Target, the lysozyme inhibitor LprI N-terminal domain-containing protein of Xenorhabdus szentirmaii (possibly a single domain of it): MNPIKIMLLSSLFLSASTSYAAFNGKEAEQLEIINHHSEIKLKNLQSRKDKSVAHAITLNPENSALIKELEASWDNMIAKKCLLETIESANTDAEIAEKNGCLIKEYEAEAIYFENMLP

Starting nanobody (VHH): DVQLQASGGGSVQAGGSLRLSCVASQNIEGMGFMGWYRQVPGSQRERVALIFDDLTLIAGSVEGRFTISRDNAKNSIYLQMNNLKPEDSAVYYCRADTSSIYWGQGTQVTVSS

Here is the predicted structure of the unmutated complex.
């Protein structure tokens, strides 16, 4: 059996498989990177919001229960709003990224509110 | 509310190039996703490109031919379309995913053989 023919067949088969896998896998890989980045960014905004509430309570402890109630209500509103905003993308490969985009902006606004309650 | 204004469409021969622009009415820095979608009559809108911070996604069907970019100073994203083919003919829409999903008005791209 000619070793050149074997190597050519293996090369053609590997090249075709690699090209097809790279084509489909590259777009999916790009989306996974974007999804993961958006999840990290969201967690950072949630942490900023948690710190802003904790600091607001430190400066106004006599109203801490009301501040926590506002936070809970705001977080619940954000969850429902962002679910509604992304209903059209549900069950698509873009659902995670689109929902996180909504949540990032909403948590940013909440954090700014509690940060500005201070002096 | 964010308003998105898409422009740059037109007619071009196969192999030609077009550059689409989408200008937002608000600061786009720190927005979630922005991107380009396209639609042929009778079909669903399909994703062409996304941008989120410095990260991009290009649809496999246009990889190597289309590039998405963002200019935060101009509140704009762009779609550079090179080596255009008749199958790229569609209405192109820009989209922003912020606290809500916003769509721009479409801009027609027509590629003739």
């Amino acid at each position: 059996m000619n070793p050149i023919k074997i190597m050519l067949l293996s090369s053609l088969f590997l090249s075709a498989s690699t090209s097809y896998a790279a084509f489909n896998g590259k777009e999916a890989e790009q989306l996974e990177i974007i999804n993961h980045h958006s999840e990290i960014k969201l967690k950072n905004l949630q942490s900023r919001k948690d710190k802003s509430v904790a600091h607001a309570i430190t400066l106004n402890p006599e109203n801490s229960a009301l501040i926590k109630e506002l936070e809970a209500s705001w977080d619940n509103m954000i969850a429902k709003k962002c679910l509604l905003e992304t209903i059209e993308s549900a069950n698509t490969d873009a659902e995670i990224a689109e929902k996180n985009g909504c949540l990032i902006k909403e948590y940013e606004a909440e954090a700014i509110y509690f940060e500005n309650m201070l002096p | 509310d964010v308003q998105l204004q898409a422009s740059g469409g037109g007619s071009v021969q196969a192999g030609g190039s077009l550059r689409l622009s989408c200008v937002a009415s608000q600061n786009i820095e720190g927005m979630g996703f922005m991107g380009w979608y396209r639609q042929v009559p009778g079909s669903q809108r399909e994703r062409v490109a996304l941008i989120f911070d410095d990260l991009t996604l290009i649809a496999g069907s246009v990889e190597g031919r289309f590039t998405i970019s963002r200019d935060n100073a101009k509140n704009s994203i762009y779609l550079q379309m090179n080596n255009l083919k008749p199958e790229d003919s569609a209405v192109y829409y820009c989209r922003a995913d912020t606290s809500s999903i916003y769509w721009g008005q479409g801009t027609q791209v027509t590629v003739s053989s």

The site was largely helical, with one stretch running from Lys26 to Lys41 and another, rich in acidic residues, from Leu84 through a loop to Lys105. The binder's CDR2 and nearby framework faced the first, and its CDR3 the second. Residues were numbered sequentially along each chain, not by an antibody scheme. None of these binders was made or assayed, so all structures and binding effects are predictions. Each candidate was built on the current lead, initially the starting nanobody, and compared with it.

Tyrosine in place of Thr98, in CDR3, counted as a loss for predicted binding. The threonine had shared a backbone hydrogen bond with target Cys102, whereas the tyrosine lay against Lys105. The binder shifted and its Ile101 lost a backbone hydrogen bond to target Glu85, suggesting that the ring displaced the loop.

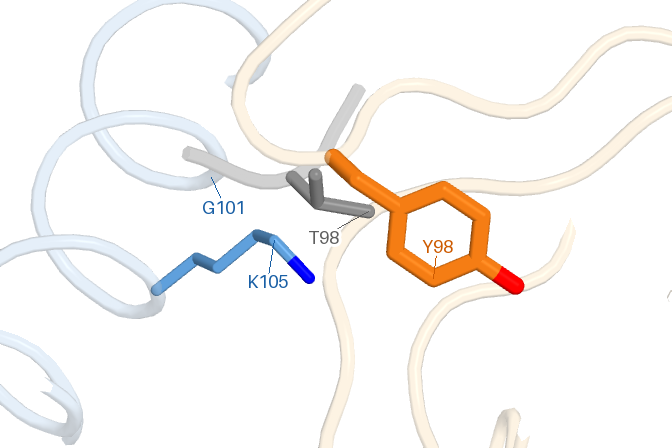
Tyrosine in place of Thr98 near target Gly101 and Lys105, with the old side chain gray, the new one orange and target residues blue. Here and below, any dashes link polar atoms that lie close in one sampled model; the discussion ignores those that don't recur across predictions.

The binder was next altered by tryptophan in place of Leu57, in CDR2, and its modelled grip loosened. The indole kept leucine's contacts with target Glu27, Gln30 and Leu31 and added a hydrogen bond to the Glu27 backbone. Binder Arg47, however, traded its salt bridges with target Glu27 and Asp93 for contacts with Thr92, Ala94 and Glu98, perhaps pushed aside by the extra bulk.

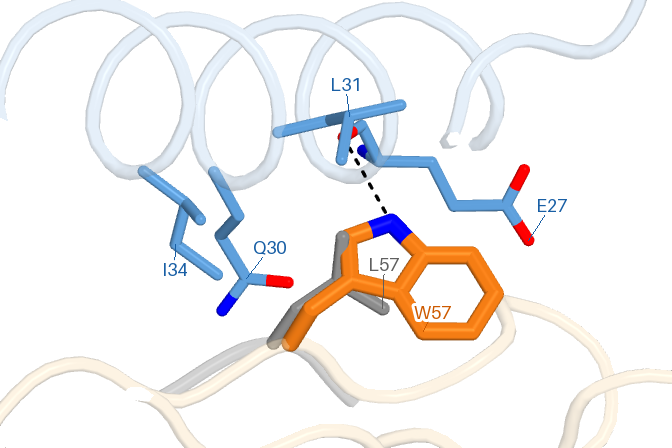
Tryptophan in place of Leu57, with target Glu27, Gln30, Leu31 and Ile34.

Lysine in place of Ile101, in CDR3, was a predicted improvement and gave a new lead. Isoleucine had made a backbone hydrogen bond to target Glu85, while lysine only grazed Leu84, Glu85 and Glu88. A positive charge plausibly suited this acidic patch. Binder Arg95 also gained a hydrogen bond to the target's Glu85 backbone, and binder Asp97 no longer sat close to the like charge of target Glu98.

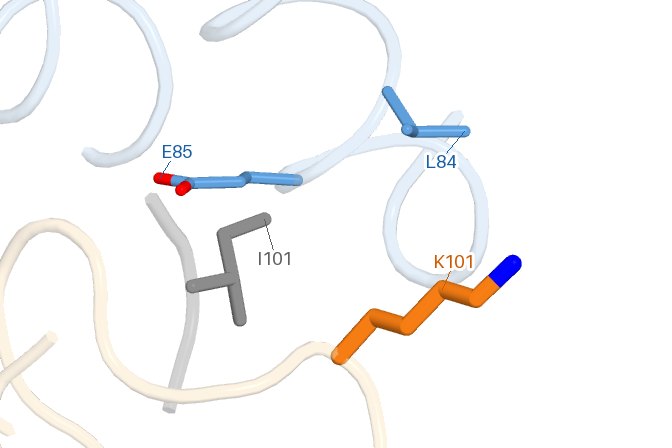
Lysine in place of Ile101 near target Leu84 and Glu85, with the earlier binder overlaid on the new pose.

Tryptophan in place of Phe52, in CDR2, came out neutral for predicted binding and was not kept. Both rings rested on target Ile34, His37, Ser38 and Ala97, with tryptophan reaching Lys41 and Ile104 but leaving Gly101. Binder Arg95 lost its bond to target Glu85, which may have offset any benefit.

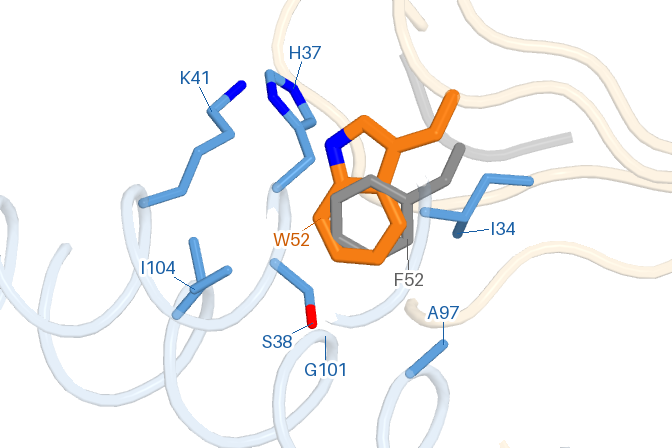
Tryptophan in place of Phe52, with target Ile34, His37, Ser38, Lys41, Ala97, Gly101 and Ile104.

With methionine in place of Leu57, the computed grip stayed about as it was, and so did the lead. Methionine covered the same target residues, Glu27, Gln30 and Leu31. This CDR2 position appeared to accept a flexible aliphatic chain more readily than a bulky ring.

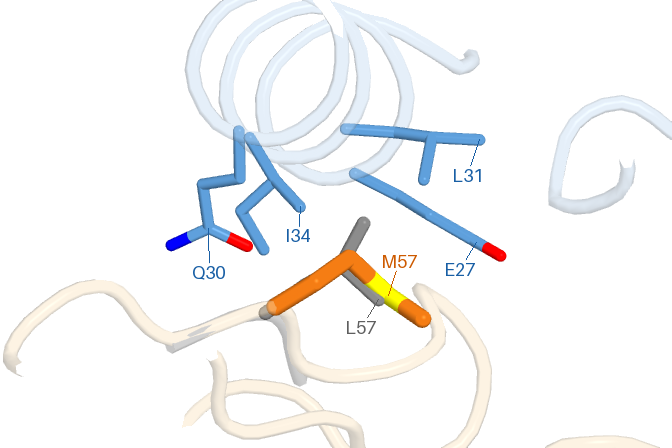
Methionine in place of Leu57, with target Glu27, Gln30, Leu31 and Ile34.

Arginine in place of Lys101 was likely a wash for binding, and lysine stayed. Where lysine had made only glancing contacts, arginine formed a salt bridge with target Glu98 and a backbone hydrogen bond to Glu85. Against this, binder Arg95 lost its bond to target Glu85, and binder Asp97 again approached target Glu98. Either basic residue seemed to serve.

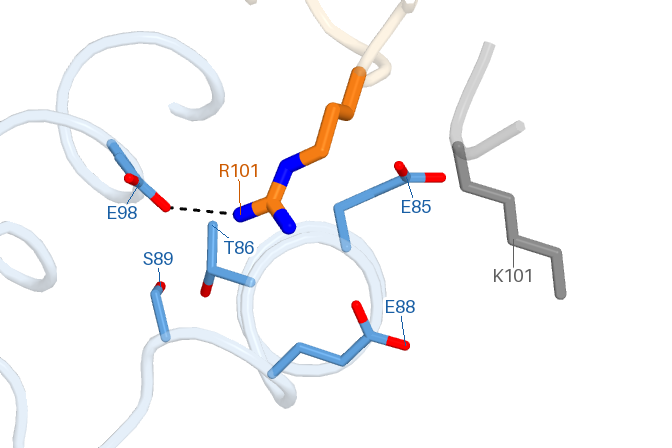
Arginine in place of Lys101 near target Glu85, Glu88 and Glu98, with the earlier binder overlaid on the new pose.

Proline in place of Phe52, together with leucine in place of Asp53, counted as a large loss for predicted binding. No reliable pose emerged, so the new contacts could not be read. The pair removed both CDR2's aromatic packing and the aspartate's hydrogen bond to target His37 and salt bridge with Lys41. Proline may also have distorted the loop, but the effects could not be separated.

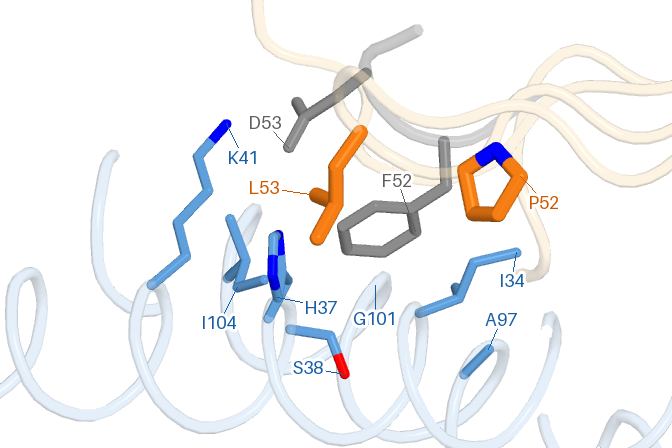
Proline in place of Phe52 and leucine in place of Asp53, with target Ile34, His37, Ser38, Lys41 and Ile104.

Methionine in place of Ala59, in CDR2, tightened the modelled grip and was carried forward. Both side chains merely brushed target Glu27, so direct contact did not explain the gain. Elsewhere, binder Tyr37 and Leu50 settled against target Ala94, and Tyr37 bonded to Glu98, although hydrogen bonds to target Gln30 and Glu88 disappeared. The benefit may have come from a subtle reseating of the binder.

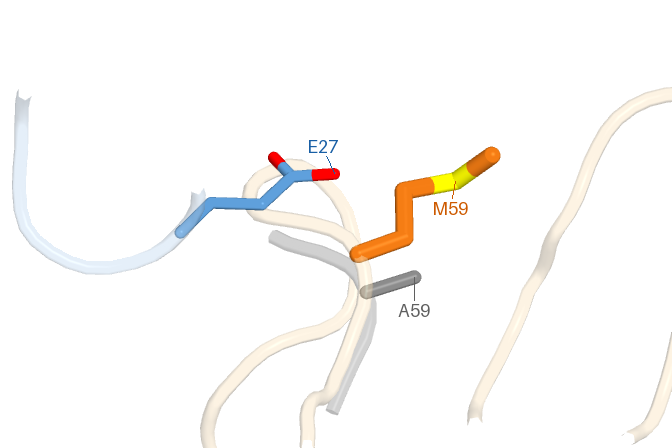
Methionine in place of Ala59, with target Glu27.

Methionine in place of Phe33, in CDR1, combined with tryptophan in place of Asp97, in CDR3, was a predicted setback. Methionine kept the ring's contacts with target Ala97 and Glu98. Tryptophan packed against and hydrogen-bonded to Glu98, whereas the aspartate had rested on Gly101. Binder Tyr37 and Leu50 came away from target Ala94, a possible cost that could not be assigned to either edit.

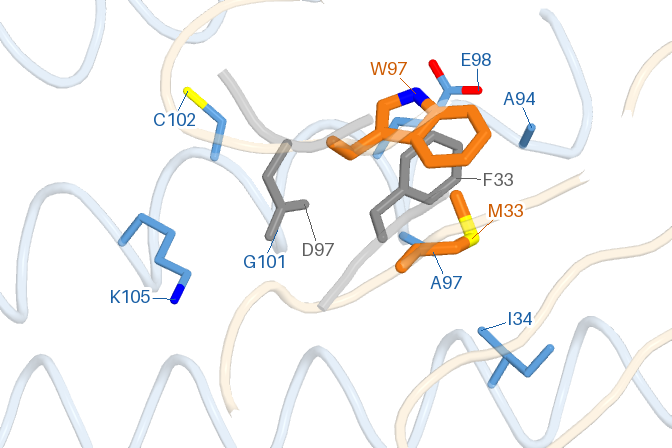
Methionine in place of Phe33 and tryptophan in place of Asp97, with target Ala94, Ala97, Glu98 and Gly101.

Arginine in place of Asp97 also rated as a loss for predicted binding. It went beyond the aspartate's simple packing on target Gly101, bonding to that residue's backbone and lying against Cys102. Yet the Ala94 contacts were lost again, suggesting that a long side chain here disturbed the neighbouring fit.

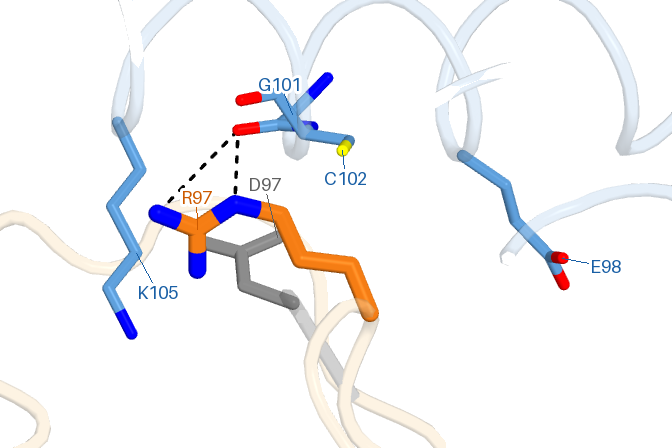
Arginine in place of Asp97, with target Glu98, Gly101, Cys102 and Lys105.

Lysine in place of Arg95, in CDR3, left the computed grip essentially unchanged and was not adopted. It reproduced the salt bridge and packing with target Glu98 and the hydrogen bond to the Glu85 backbone. A long, positively charged side chain of either kind appeared sufficient.

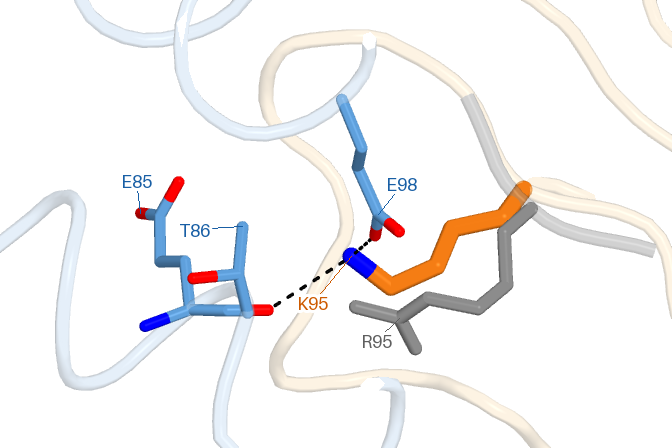
Lysine in place of Arg95, with target Glu85, Thr86 and Glu98.

Proline in place of Gly32, in CDR1, with asparagine in place of Asp97, was a predicted improvement, and this candidate became the current lead. Glycine had made no consistent contact, but proline packed against target Gly101 and may have stiffened the loop. Asparagine kept the aspartate's Gly101 contact, bonded to the target's Glu98 backbone and used its own backbone to bond to Lys105. It also removed a negative charge near acidic Glu98 without adding bulk. Neither edit was tried alone, so the credit belonged to the pair.

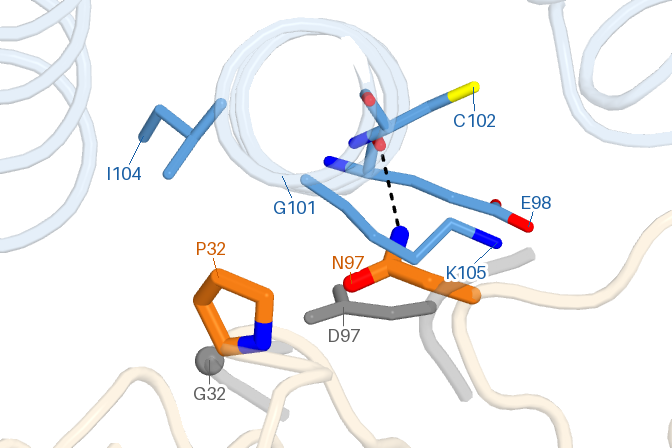
Proline in place of Gly32 and asparagine in place of Asp97, with target Glu98, Gly101, Cys102, Ile104 and Lys105.

Glutamine in place of Asp53, with glutamate in place of Asn97, counted as a large loss for predicted binding. Glutamine gave up the hydrogen bond to target His37 and the salt bridge with Lys41, which it now hardly reached. Glutamate formed a salt bridge with target Lys105 but lacked asparagine's hydrogen bonds, and binder Phe33 slid off target Ala94 and Glu98. Either edit could have been responsible.

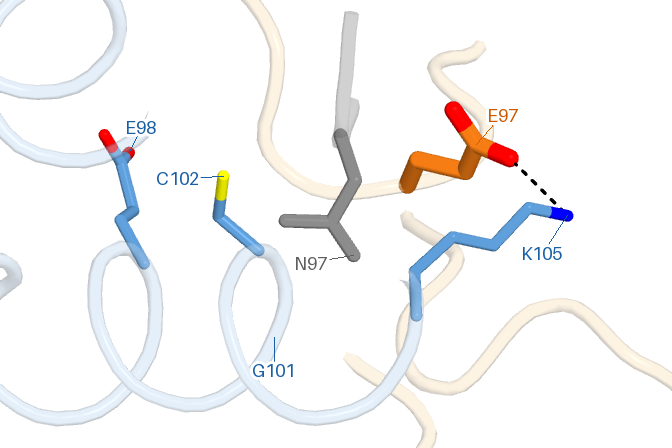
Glutamate in place of Asn97, with target Glu98, Gly101, Cys102 and Lys105.

Arginine in place of Ala96, in CDR3, loosened the modelled grip. Alanine had scarcely met target Glu98, while arginine formed a salt bridge with Glu85 but came close to the positive Lys105. That repulsion, along with binder Phe33 and Tyr37 leaving target Ala94, probably outweighed the new ion pair.

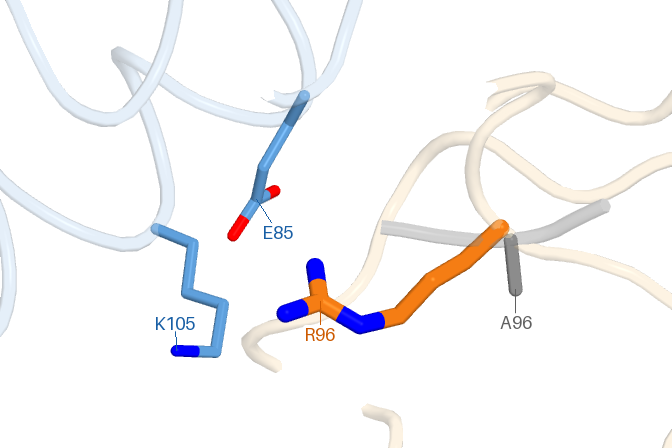
Arginine in place of Ala96, with target Glu85 and Lys105.

Serine in place of Phe33, with glutamate in place of Ile58 in CDR2, was expected to be a severe setback. The ring had covered target Ala94, Ala97 and Glu98, and serine kept only faint contact with the last two. Glutamate, like isoleucine, sat at the fringe of target Glu27, but brought a matching charge. Lost packing and repulsion were both plausible causes.

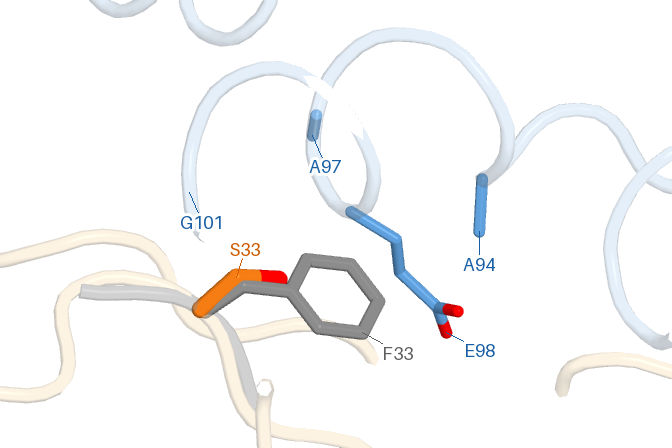
Serine in place of Phe33, with target Ala94, Ala97, Glu98 and Gly101.

Histidine in place of Ser99, in CDR3, rated as neutral for predicted binding and was set aside. Serine had only skimmed target Glu85, whereas histidine hydrogen-bonded to Glu85 and Lys81 and packed against the latter. The contacts did not explain why no gain followed.

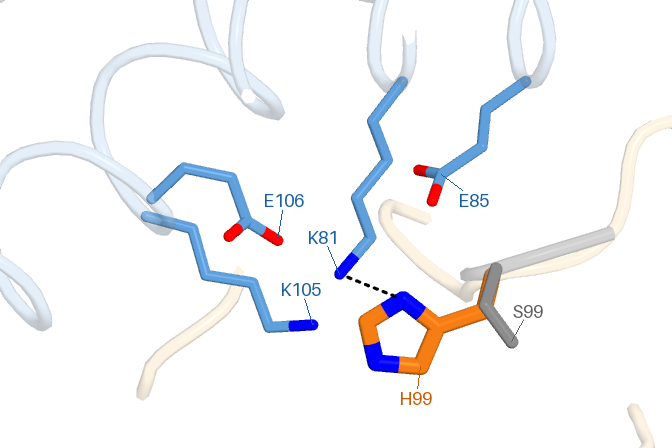
Histidine in place of Ser99, with target Lys81, Glu85, Lys105 and Glu106.

The binder was then altered by isoleucine in place of Phe33 and serine in place of Asn97, and its computed grip loosened sharply. Isoleucine held target Ala97 and Glu98 but not Ala94, which binder Tyr37 and Leu50 also left. Serine made none of asparagine's hydrogen bonds to target Glu98 and Lys105. Both side chains may have been too short, though their shares were unresolved.

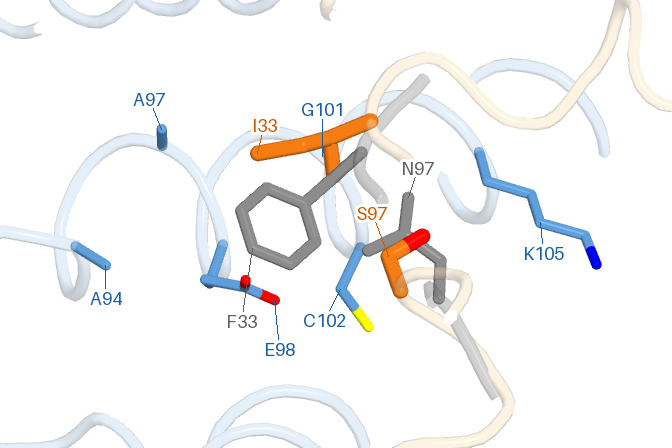
Isoleucine in place of Phe33 and serine in place of Asn97, with target Ala94, Ala97, Glu98, Gly101 and Lys105.

Histidine in place of Phe52 was a predicted setback. It kept target Ile34, His37 and Ser38 and added a hydrogen bond to His37, but no longer reached Ala97, Gly101 or Ile104. Binder Phe33 also moved off target Ala94. Since tryptophan had been tolerated, the position appeared to need a larger, more hydrophobic ring spanning both parts of the site.

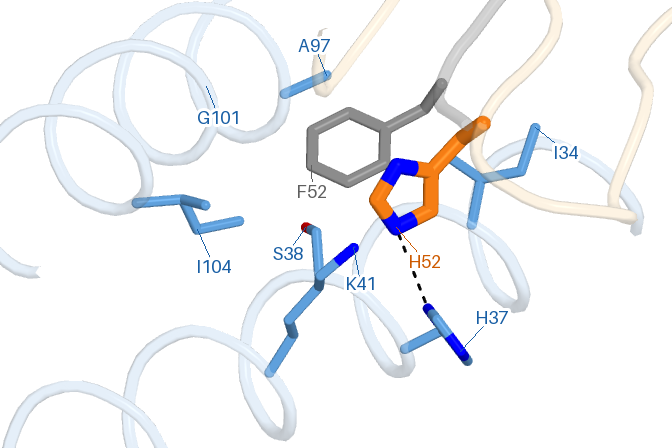
Histidine in place of Phe52, with target Ile34, His37, Ser38, Ala97, Gly101 and Ile104.

Arginine in place of Phe33, with asparagine in place of Thr98, counted as a large loss for predicted binding. Arginine kept target Ala97 and Glu98 and formed a salt bridge with the latter, but binder positions 33, 37 and 50 all lost target Ala94. Asparagine leaned on target Lys105, whereas threonine had lightly touched Glu85. The lost nonpolar packing was a plausible cause, but neither edit was isolated.

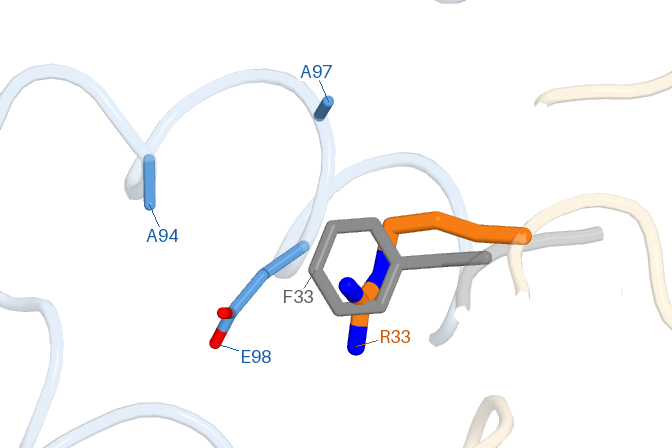
Arginine in place of Phe33, with target Ala94, Ala97 and Glu98.

The best design overall carried proline in place of Gly32, methionine in place of Ala59, asparagine in place of Asp97 and lysine in place of Ile101. It was predicted to bind far better than the starting nanobody, with a confidently modelled interface.

Final sequence: DVQLQASGGGSVQAGGSLRLSCVASQNIEGMPFMGWYRQVPGSQRERVALIFDDLTLIMGSVEGRFTISRDNAKNSIYLQMNNLKPEDSAVYYCRANTSSKYWGQGTQVTVSS

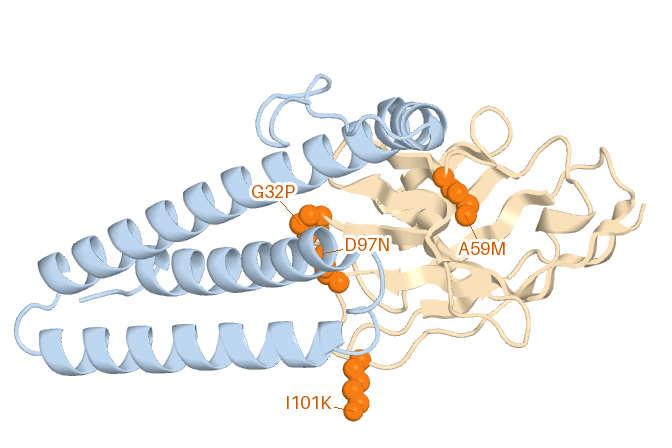
The final complex, with the target pale blue, the binder pale orange and side chains that differ from the start as orange spheres.

Taken together, the predictions favored a hydrophobic centre flanked by complementary charges. Binder position 52 did best with phenylalanine or tryptophan over target Ile34, His37 and Ala97, and position 57 with leucine or methionine against Gln30 and Leu31, alongside binder Leu55 on target Ile33 and Ile34. Binder Phe33, Tyr37 and Leu50 covered target Ala94, a contact often lost in weaker candidates. Every candidate that replaced Phe33 or Asp53 fared worse, though always with a second edit present.

Around this centre, the models favored lysine or arginine at binder positions 95 and 101, facing target Glu85, Glu88 and Glu98. They also favored the pairing of Pro32 and Asn97 over target Gly101, and Met59 despite its scant contact. The best design retained salt bridges from binder Asp53 to target Lys41, Glu63 to Lys26, and Arg47 to Glu27 and Asp93. The predictions argued against bulky rings at binder positions 57 and 98, arginine at 96 or 97, histidine at 52, and new polar contacts bought at the expense of the central packing.